The target is a DUF4176 domain-containing protein from Lactococcus.

Target sequence: MSKQLTPLPVGSVVKVTGSDQEFVIISQMPVTEINGQQGYFEFGAATLPMGLVSQEIIFFNSEDIDQIVYLGYIDVQFQEFANQYEDLSATVQYKKLKITTVDNHQEARSEVFGF

Starting minibinder: ETTEAPYRDPKGRRFVVRLDLDGEEEPKVTLIALDADDDEDDDEETRRFKEQIMNLGRRIGRLALRARRRQ

Predicted starting complex, target first:
Amino acid sequence: MSKQLTPLPVGSVVKVTGSDQEFVIISQMPVTEINGQQGYFEFGAATLPMGLVSQEIIFFNSEDIDQIVYLGYIDVQFQEFANQYEDLSATVQYKKLKITTVDNHQEARSEVFGF
Amino acid sequence: ETTEAPYRDPKGRRFVVRLDLDGEEEPKVTLIALDADDDEDDDEETRRFKEQIMNLGRRIGRLALRARRRQ
């Protein structure tokens, strides 16, 4: 019925719809603002190979992932986060946002990380 | 097609979580121990975390299979 929420560990490398670039996931459930509406995405990521050097952070959800290129490190803390993921998303006071095709993924920047 | 990730359990023991994505319907998930074989003595908490990593591996594998089908 609903879209499946699937957490991926930080350090995972993915390809996202509309781009040939590889992105490394660096944030879980970032809060941002698009078109005046505050909300969250499941992931925030940086462009490889340089990472977060230009403050270009893209945001996307699991349904936007076209390929998992590399699966990142899984430890107990990530495992516990993943087990509580649905509960955490239900307590977030923001709606889940969806990306648009305009400026694919690279315009969903925000100050969520304090960068 | 296979994908692997490192994993450490609550006691710091090392594993590899392997996702086999050769099928179309369900991923095959294997937890491979890299350290000593004293997991026969796993307490209930350790067993629960192992079950949780297997479930997480299945969720991640399903995401990968769905993404492949969209292409």

The structures and binding effects described here come from prediction, not measurement.

## Step 1: Binder position 4

Claim: the Glu4→Pro variant and the parent sequence (the best binder so far, here the starting one) bind the target about equally. True or false?

Prediction: False; the variant binds worse. Glu4, in the binder's first strand, only grazes target Leu71, and with proline the complex cannot be modelled reliably. Proline lacks a backbone NH and restricts the chain, which may suit this strand poorly. Glu4 stays.

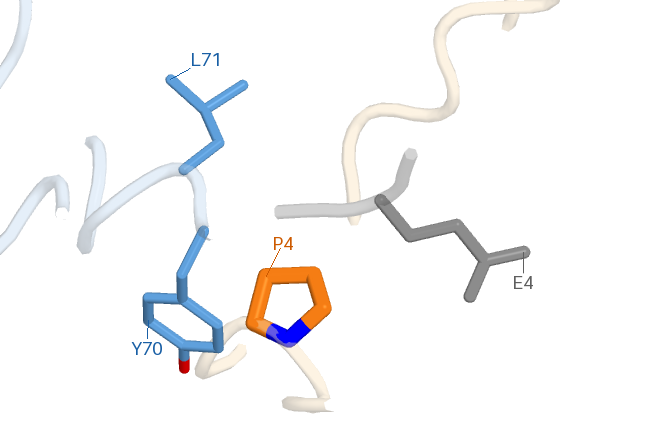
Glu4→Pro laid onto the parent's pose near target Tyr70 and Leu71, with the old side chain gray, the new one orange and target residues blue. Only one of the repeated predictions is pictured each time, with dashes for its possible hydrogen bonds; the description keeps to bonds found in a majority of the models.

## Step 2: Binder position 7

Does Tyr7→Val give this binder better affinity for the target than the parent sequence has?

Prediction: Yes, better affinity. Tyr7, in the first strand, lies against target Ile74 and Gln79 and hydrogen-bonds to the latter. Valine keeps only the Ile74 contact, and binder Phe49 also loses its backbone hydrogen bond to Gln79. These losses do not explain the gain, though valine's preference for strands may help. Val7 is carried forward.

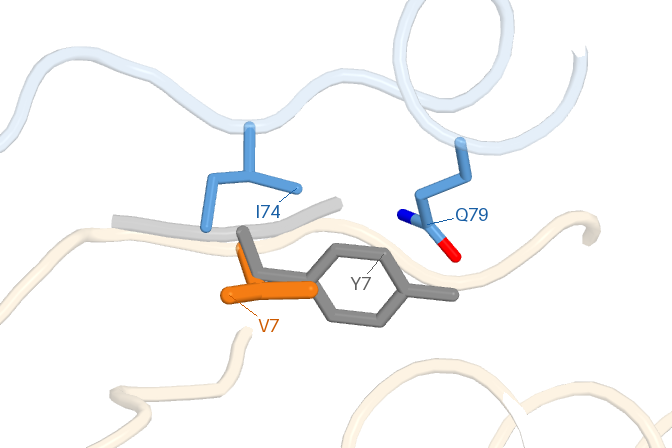
Tyr7→Val beside target Ile74 and Gln79.

## Step 3: Binder positions 5 and 71

Does Ala5→Leu/Gln71→Asn make this binder stickier to the target?

Prediction: No, far less sticky. In the parent, the strand's Ala5 nestles against target Leu71 and Ile74, while Gln71, at the binder's tip, hydrogen-bonds to the backbone of target Asp66. The variant has no dependable placement. Leucine may crowd the strand, or the shorter asparagine may fall short of its partner. Neither edit is kept.

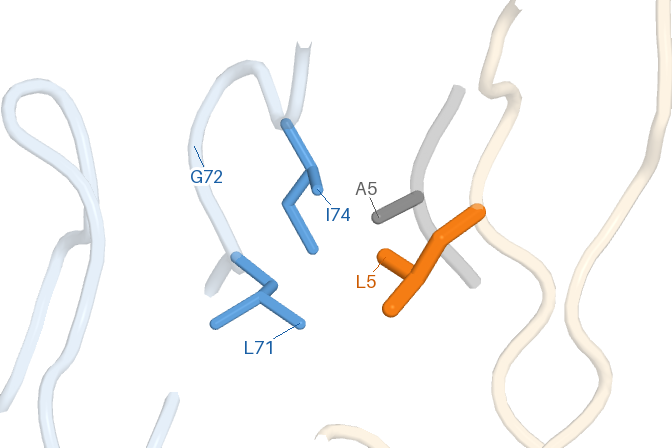
Ala5→Leu near target Leu71, Gly72 and Ile74.

## Step 4: Binder positions 5 and 59

How would binding to the target shift if the binder took on Ala5→Tyr/Arg59→Thr?

Prediction: It would likely weaken greatly. Arg59, on the binder's helix, forms a salt bridge with target Glu86 and a hydrogen bond to the backbone of target Leu5. Threonine has neither the charge nor the reach, and tyrosine adds a large ring at position 5. The variant's pose is uncertain and either edit could be responsible, so both are dropped.

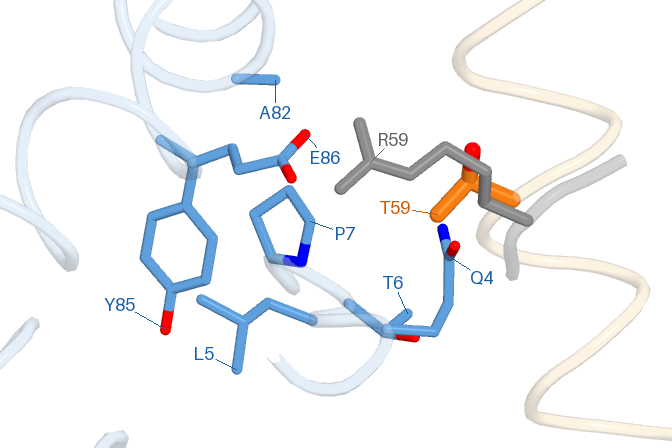
Arg59→Thr with target Gln4, Leu5, Thr6, Pro7, Ala82, Tyr85 and Glu86.

## Step 5: Binder position 5

Claim: the Ala5→Leu variant and the parent sequence bind the target about equally. True or false?

Prediction: False; the variant binds far worse. Leucine alone leaves no trustworthy complex, so the outcome of step 3 does not require the asparagine. Target Leu71 and Ile74 are hydrophobic, but the space beside them apparently fits a methyl group much better than a branched chain. The parent is unchanged.

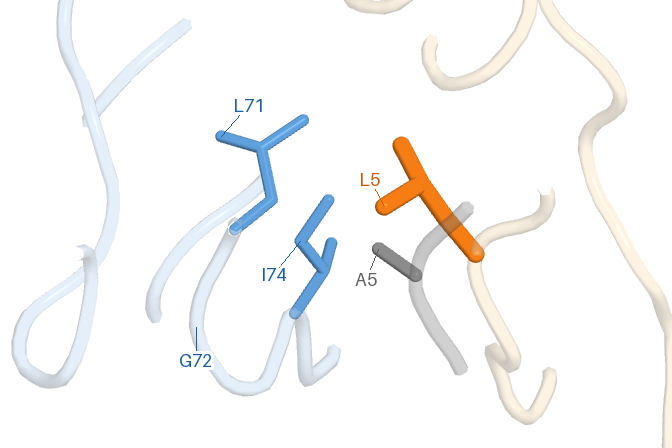
Ala5→Leu beside target Leu71, Gly72 and Ile74.

## Step 6: Binder position 56

Does Leu56→Trp give this binder better affinity for the target than the parent sequence has?

Prediction: Yes, better affinity. From the helix, Leu56 touches target Pro7, Ile74 and Phe78. Tryptophan spreads across Thr6, Pro9, Leu71, Ile74 and Phe78 and hydrogen-bonds to the Pro7 backbone. Its broad ring and NH seem well matched to a hydrophobic patch with a backbone partner at its edge.

Binder Arg59 now rests on target Thr6 and gives up its bonds to Leu5 and Glu86, while binder Ile60 loses touch with target Leu71. Trp56 joins the parent sequence.

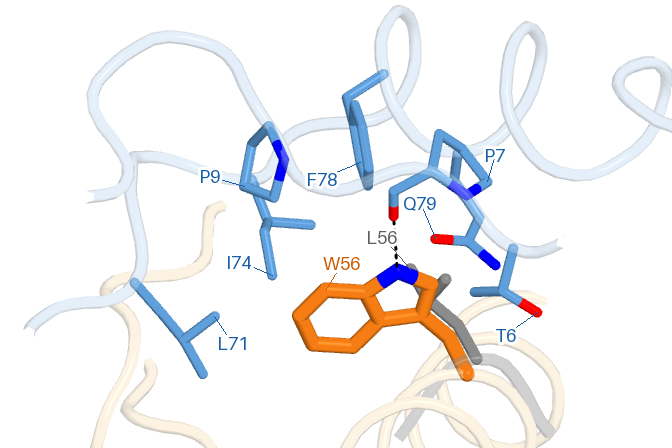
Leu56→Trp among target Thr6, Pro7, Pro9, Leu71, Ile74, Phe78 and Gln79.

## Step 7: Binder positions 5 and 59

Does Ala5→Tyr/Arg59→Gln make this binder stickier to the target?

Prediction: No, much less sticky. In this parent, Arg59 hydrogen-bonds to target Gln4 and leans on Thr6. Glutamine can also hydrogen-bond, yet the variant finds no convincing pose. Given step 5, tyrosine crowding target Leu71 and Ile74 is a plausible cause, although the effect of glutamine is not isolated. Both edits are discarded.

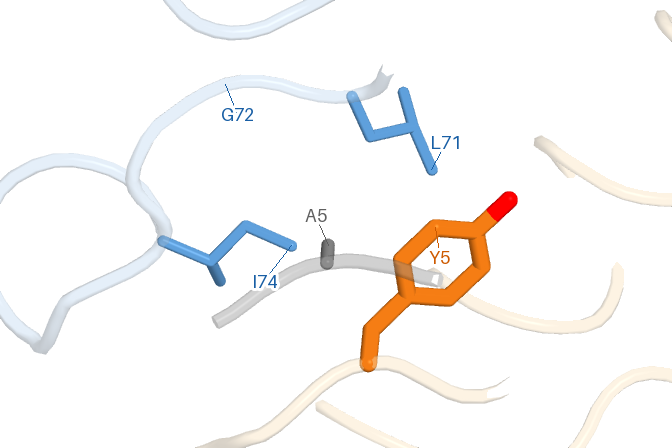
Ala5→Tyr near target Leu71, Gly72 and Ile74.

## Step 8: Binder position 52

How would binding to the target shift if the binder took on Gln52→Leu?

Prediction: It would likely weaken sharply. Gln52, on the helix, lies against target Gln79 and hydrogen-bonds to Asn83. Leucine offers no polar group to those amides, which may be why the modelled complex becomes unreliable. Gln52 stays.

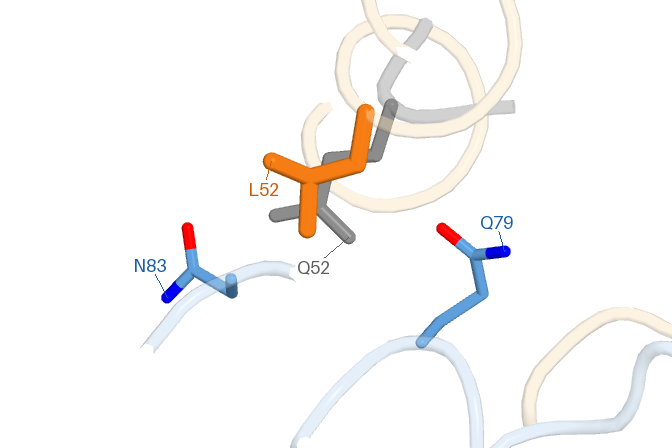
Gln52→Leu facing target Gln79 and Asn83.

## Step 9: Binder positions 9 and 68

Claim: the Asp9→Val/Arg68→Asn variant and the parent sequence bind the target about equally. True or false?

Prediction: False; the variant binds far worse. Asp9, at the end of the first strand, just brushes target Val76, and Arg68 on the helix makes no lasting contact. These sparse contacts do not explain why the variant cannot be placed with confidence. Either edit might disturb the binder's own shape, and neither is kept.

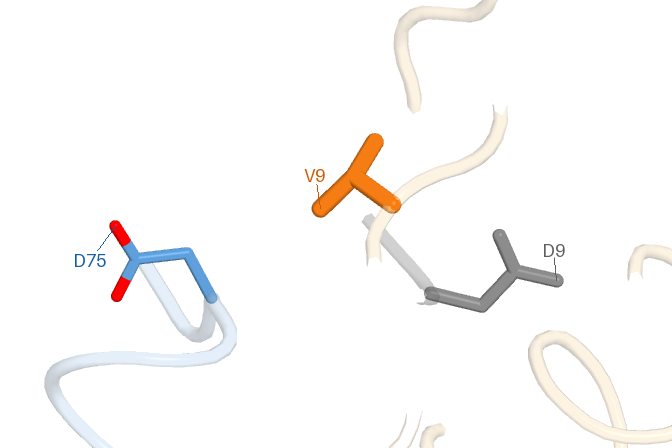
Asp9→Val near target Asp75.

## Step 10: Binder positions 43 and 56

Does Asp43→Ser/Trp56→Leu give this binder better affinity for the target than the parent sequence has?

Prediction: No, poorer affinity. Loop position 43 stays clear of the target with either residue. Leu56 touches target Ile74, Phe78 and Ala82, but lacks tryptophan's reach to Thr6, Pro9 and Leu71 and its hydrogen bond to Pro7. Binder Phe49 also leaves target Asp75 and Val76, and new hydrogen bonds from binder Arg8 and Arg59 apparently do not compensate. Together with step 6, this points to the loss of tryptophan. The parent stands.

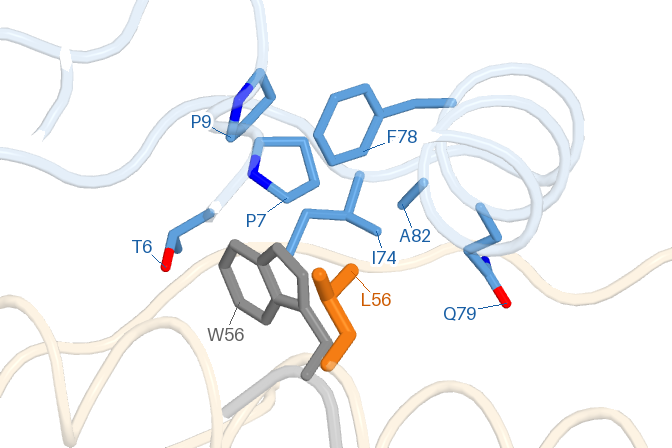
Trp56→Leu with target Thr6, Pro7, Pro9, Ile74, Phe78, Gln79 and Ala82.

## Step 11: Binder positions 41 and 63

Does Asp41→Pro/Leu63→Gln make this binder stickier to the target?

Prediction: Yes, stickier. Loop position 41 has no stable target contact before or after. On the helix, Leu63 sits against target Ser62 and Ile65, whereas glutamine only skims those and Thr6. Binder Arg59 adds a contact with target Gln4.

The contacts offer no clear explanation. Proline may stiffen the loop, or glutamine may suit a partly polar rim. Both edits are carried forward, with the credit undivided.

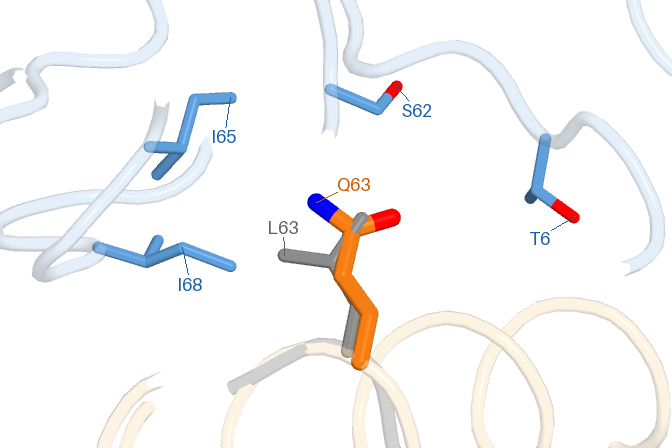
Leu63→Gln near target Thr6, Ser62, Ile65 and Ile68.

## Step 12: Binder positions 9 and 49

How would binding to the target shift if the binder took on Asp9→Glu/Phe49→Val?

Prediction: It would likely weaken a great deal. Phe49, on the helix, covers target Asp75, Val76 and Gln79, a span that valine is probably too small to match. However, this is another variant that replaces Asp9 and yields no reliable complex, so the longer glutamate near target Val76 cannot be cleared. Neither edit is retained.

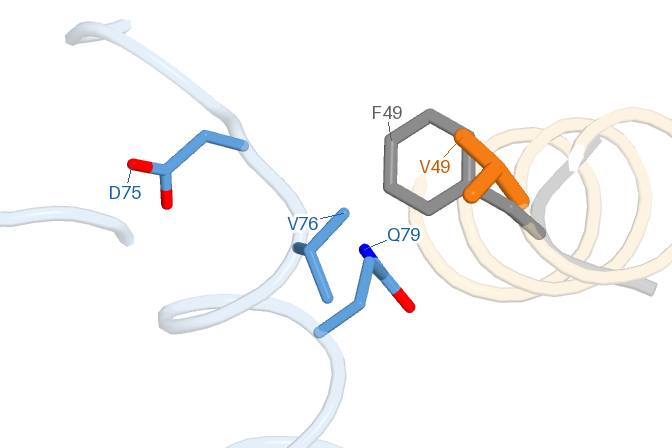
Phe49→Val laid onto the parent's pose beside target Asp75, Val76 and Gln79.

## Step 13: Binder positions 3 and 5

Claim: the Thr3→Ile/Ala5→Gly variant and the parent sequence bind the target about equally. True or false?

Prediction: False; the variant binds better. Thr3 hardly reaches target Leu71, whereas isoleucine settles against Ile68, Tyr70 and Leu71. Gly5 trades alanine's contacts with Leu71 and Ile74 for a light touch on Tyr70 and Leu71. Binder Glu4 gains a backbone-to-backbone hydrogen bond with target Leu71 and binder Pro6 meets Tyr70, although binder Gln52 loses its bond to Asn83.

Glycine may let the strand draw closer while isoleucine supplies a hydrophobic anchor, but their contributions are not separated. Both enter the parent sequence.

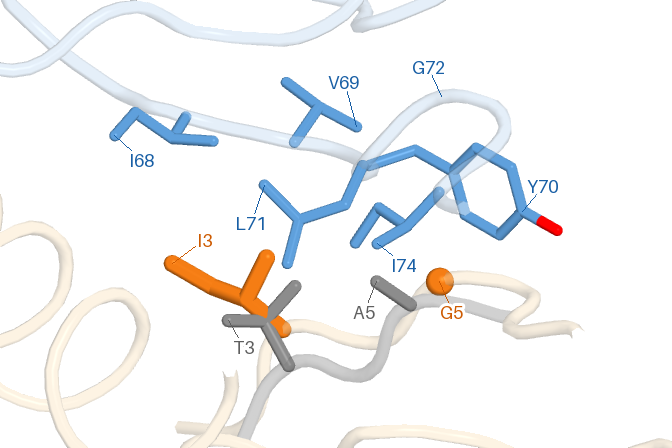
Thr3→Ile/Ala5→Gly along target Ile68, Val69, Tyr70, Leu71, Gly72 and Ile74.

## Step 14: Binder positions 4 and 49

Does Glu4→Phe/Phe49→Leu give this binder better affinity for the target than the parent sequence has?

Prediction: No, far poorer affinity. Glu4 holds target Leu71 through its backbone, which phenylalanine could in principle also do. Leucine at 49 removes the flat ring lying over target Asp75, Val76 and Gln79. The variant's position is too uncertain to tell which edit matters, though the result echoes step 12, where Phe49 is also replaced. Both are dropped.

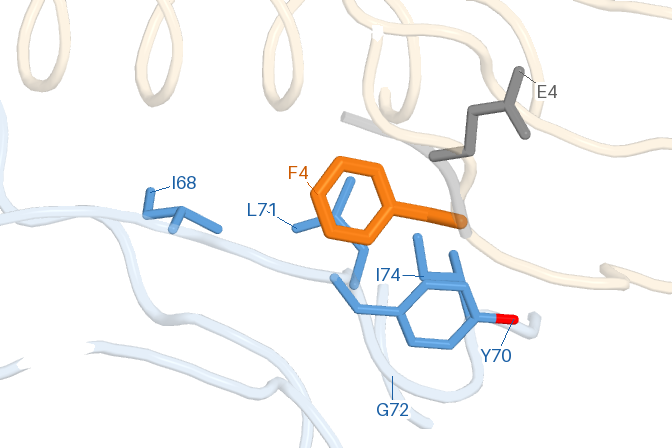
Glu4→Phe laid onto the parent's pose near target Ile68, Tyr70, Leu71, Gly72 and Ile74.

## Step 15: Binder position 8

Does Arg8→Val make this binder stickier to the target?

Prediction: No, about equally sticky. At this strand position, both residues rest against target Tyr73 and pair their backbone with that of Ile74. Arginine's charge and length therefore seem to add little. The parent keeps Arg8.

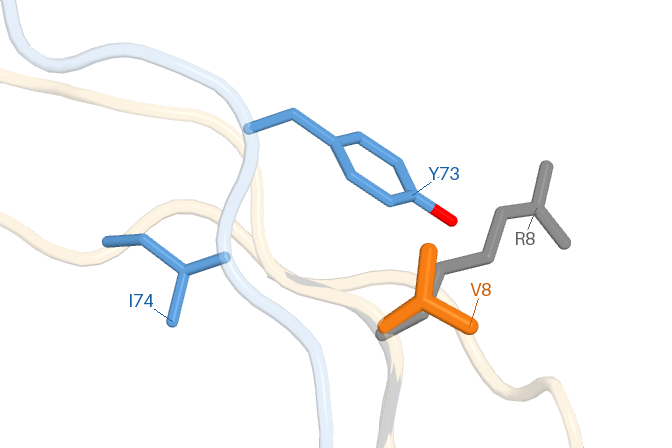
Arg8→Val beside target Tyr73 and Ile74.

## Step 16: Binder positions 5 and 7

How would binding to the target shift if the binder took on Gly5→Ala/Val7→Tyr?

Prediction: It would likely weaken markedly. Ala5 regains its contacts with target Leu71 and Ile74, and Tyr7 touches Ile74 as valine does. But binder Ile3 and Pro6 both leave target Tyr70, and Glu4 loses its backbone bond to Leu71. The added bulk seems to lift the strand away, with the share of each edit unknown. Gly5 and Val7 stay.

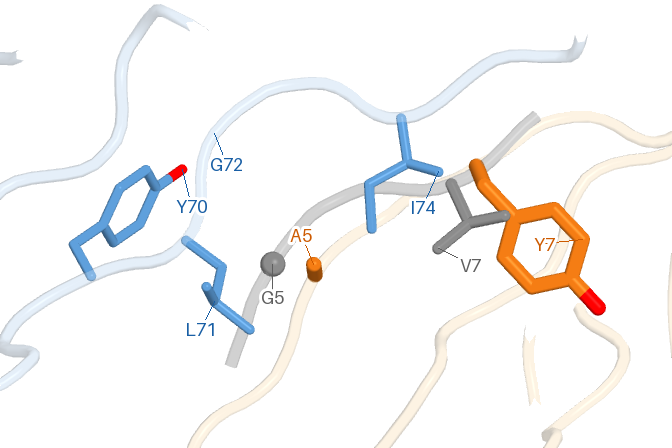
Gly5→Ala/Val7→Tyr with target Tyr70, Leu71, Gly72 and Ile74.

## Step 17: Binder positions 8 and 69

Claim: the Arg8→Val/Arg69→Ala variant and the parent sequence bind the target about equally. True or false?

Prediction: True, about equally. Val8 again preserves the contact with target Tyr73 and the backbone bond to Ile74. Helix position 69 does not engage the target as either arginine or alanine, consistent with its apparent tolerance. Neither edit is adopted.

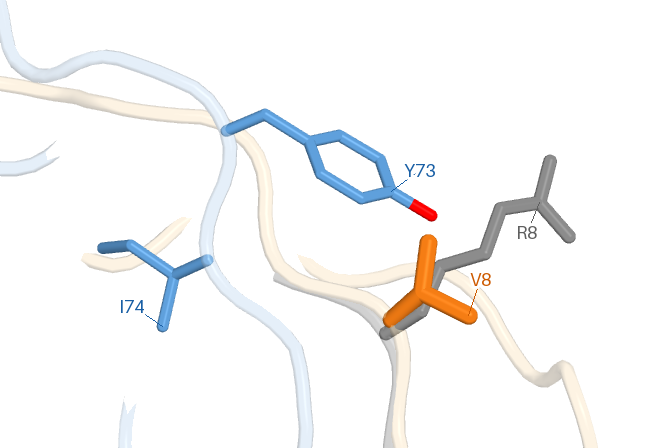
Arg8→Val next to target Tyr73 and Ile74.

## What the target wants

The best design comes from step 13 and carries Thr3→Ile/Ala5→Gly/Tyr7→Val/Asp41→Pro/Leu56→Trp/Leu63→Gln. It is predicted to bind far better than the starting binder, with a confidently modelled interface.

Final sequence: ETIEGPVRDPKGRRFVVRLDLDGEEEPKVTLIALDADDDEPDDEETRRFKEQIMNWGRRIGRQALRARRRQ

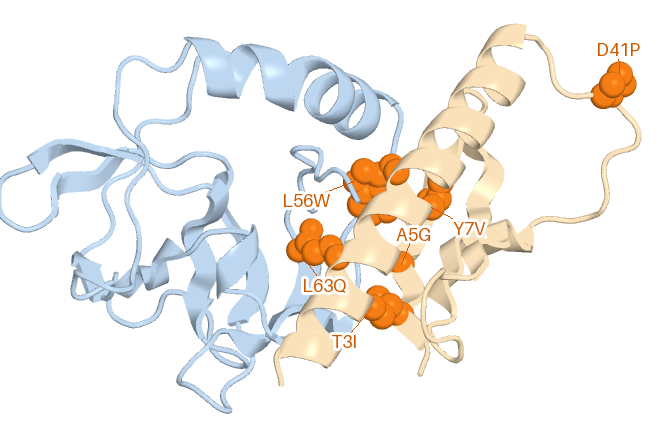
The final complex, with the target pale blue, the binder pale orange and side chains that differ from the start as orange spheres.

The predictions favor a slim binder strand lying close along target residues 68 to 74, with backbone hydrogen bonds from binder positions 4, 6 and 8. They prefer hydrophobic Ile3 paired with Gly5, and compact Val7 against target Ile74. Position 8 accepts arginine or valine.

On the binder's helix, they favor tryptophan at 56, covering the patch around target Pro9, Leu71, Ile74 and Phe78 and bonding to the Pro7 backbone. Polar Gln52 is preferred to leucine beside target Gln79. Gln63 is favored only in combination with loop residue Pro41. Phe49, Arg59 and Asp9 appear worth keeping, though none is ever changed alone. Binder Ile53 and Ile60 add hydrophobic contacts and Arg70 bonds to the target backbone at Glu63 and Ile65, but these positions are untested.

The predictions argue against proline at binder position 4, a return to tyrosine at 7, leucine at 52 or 56 and, most consistently, a bulky side chain at 5.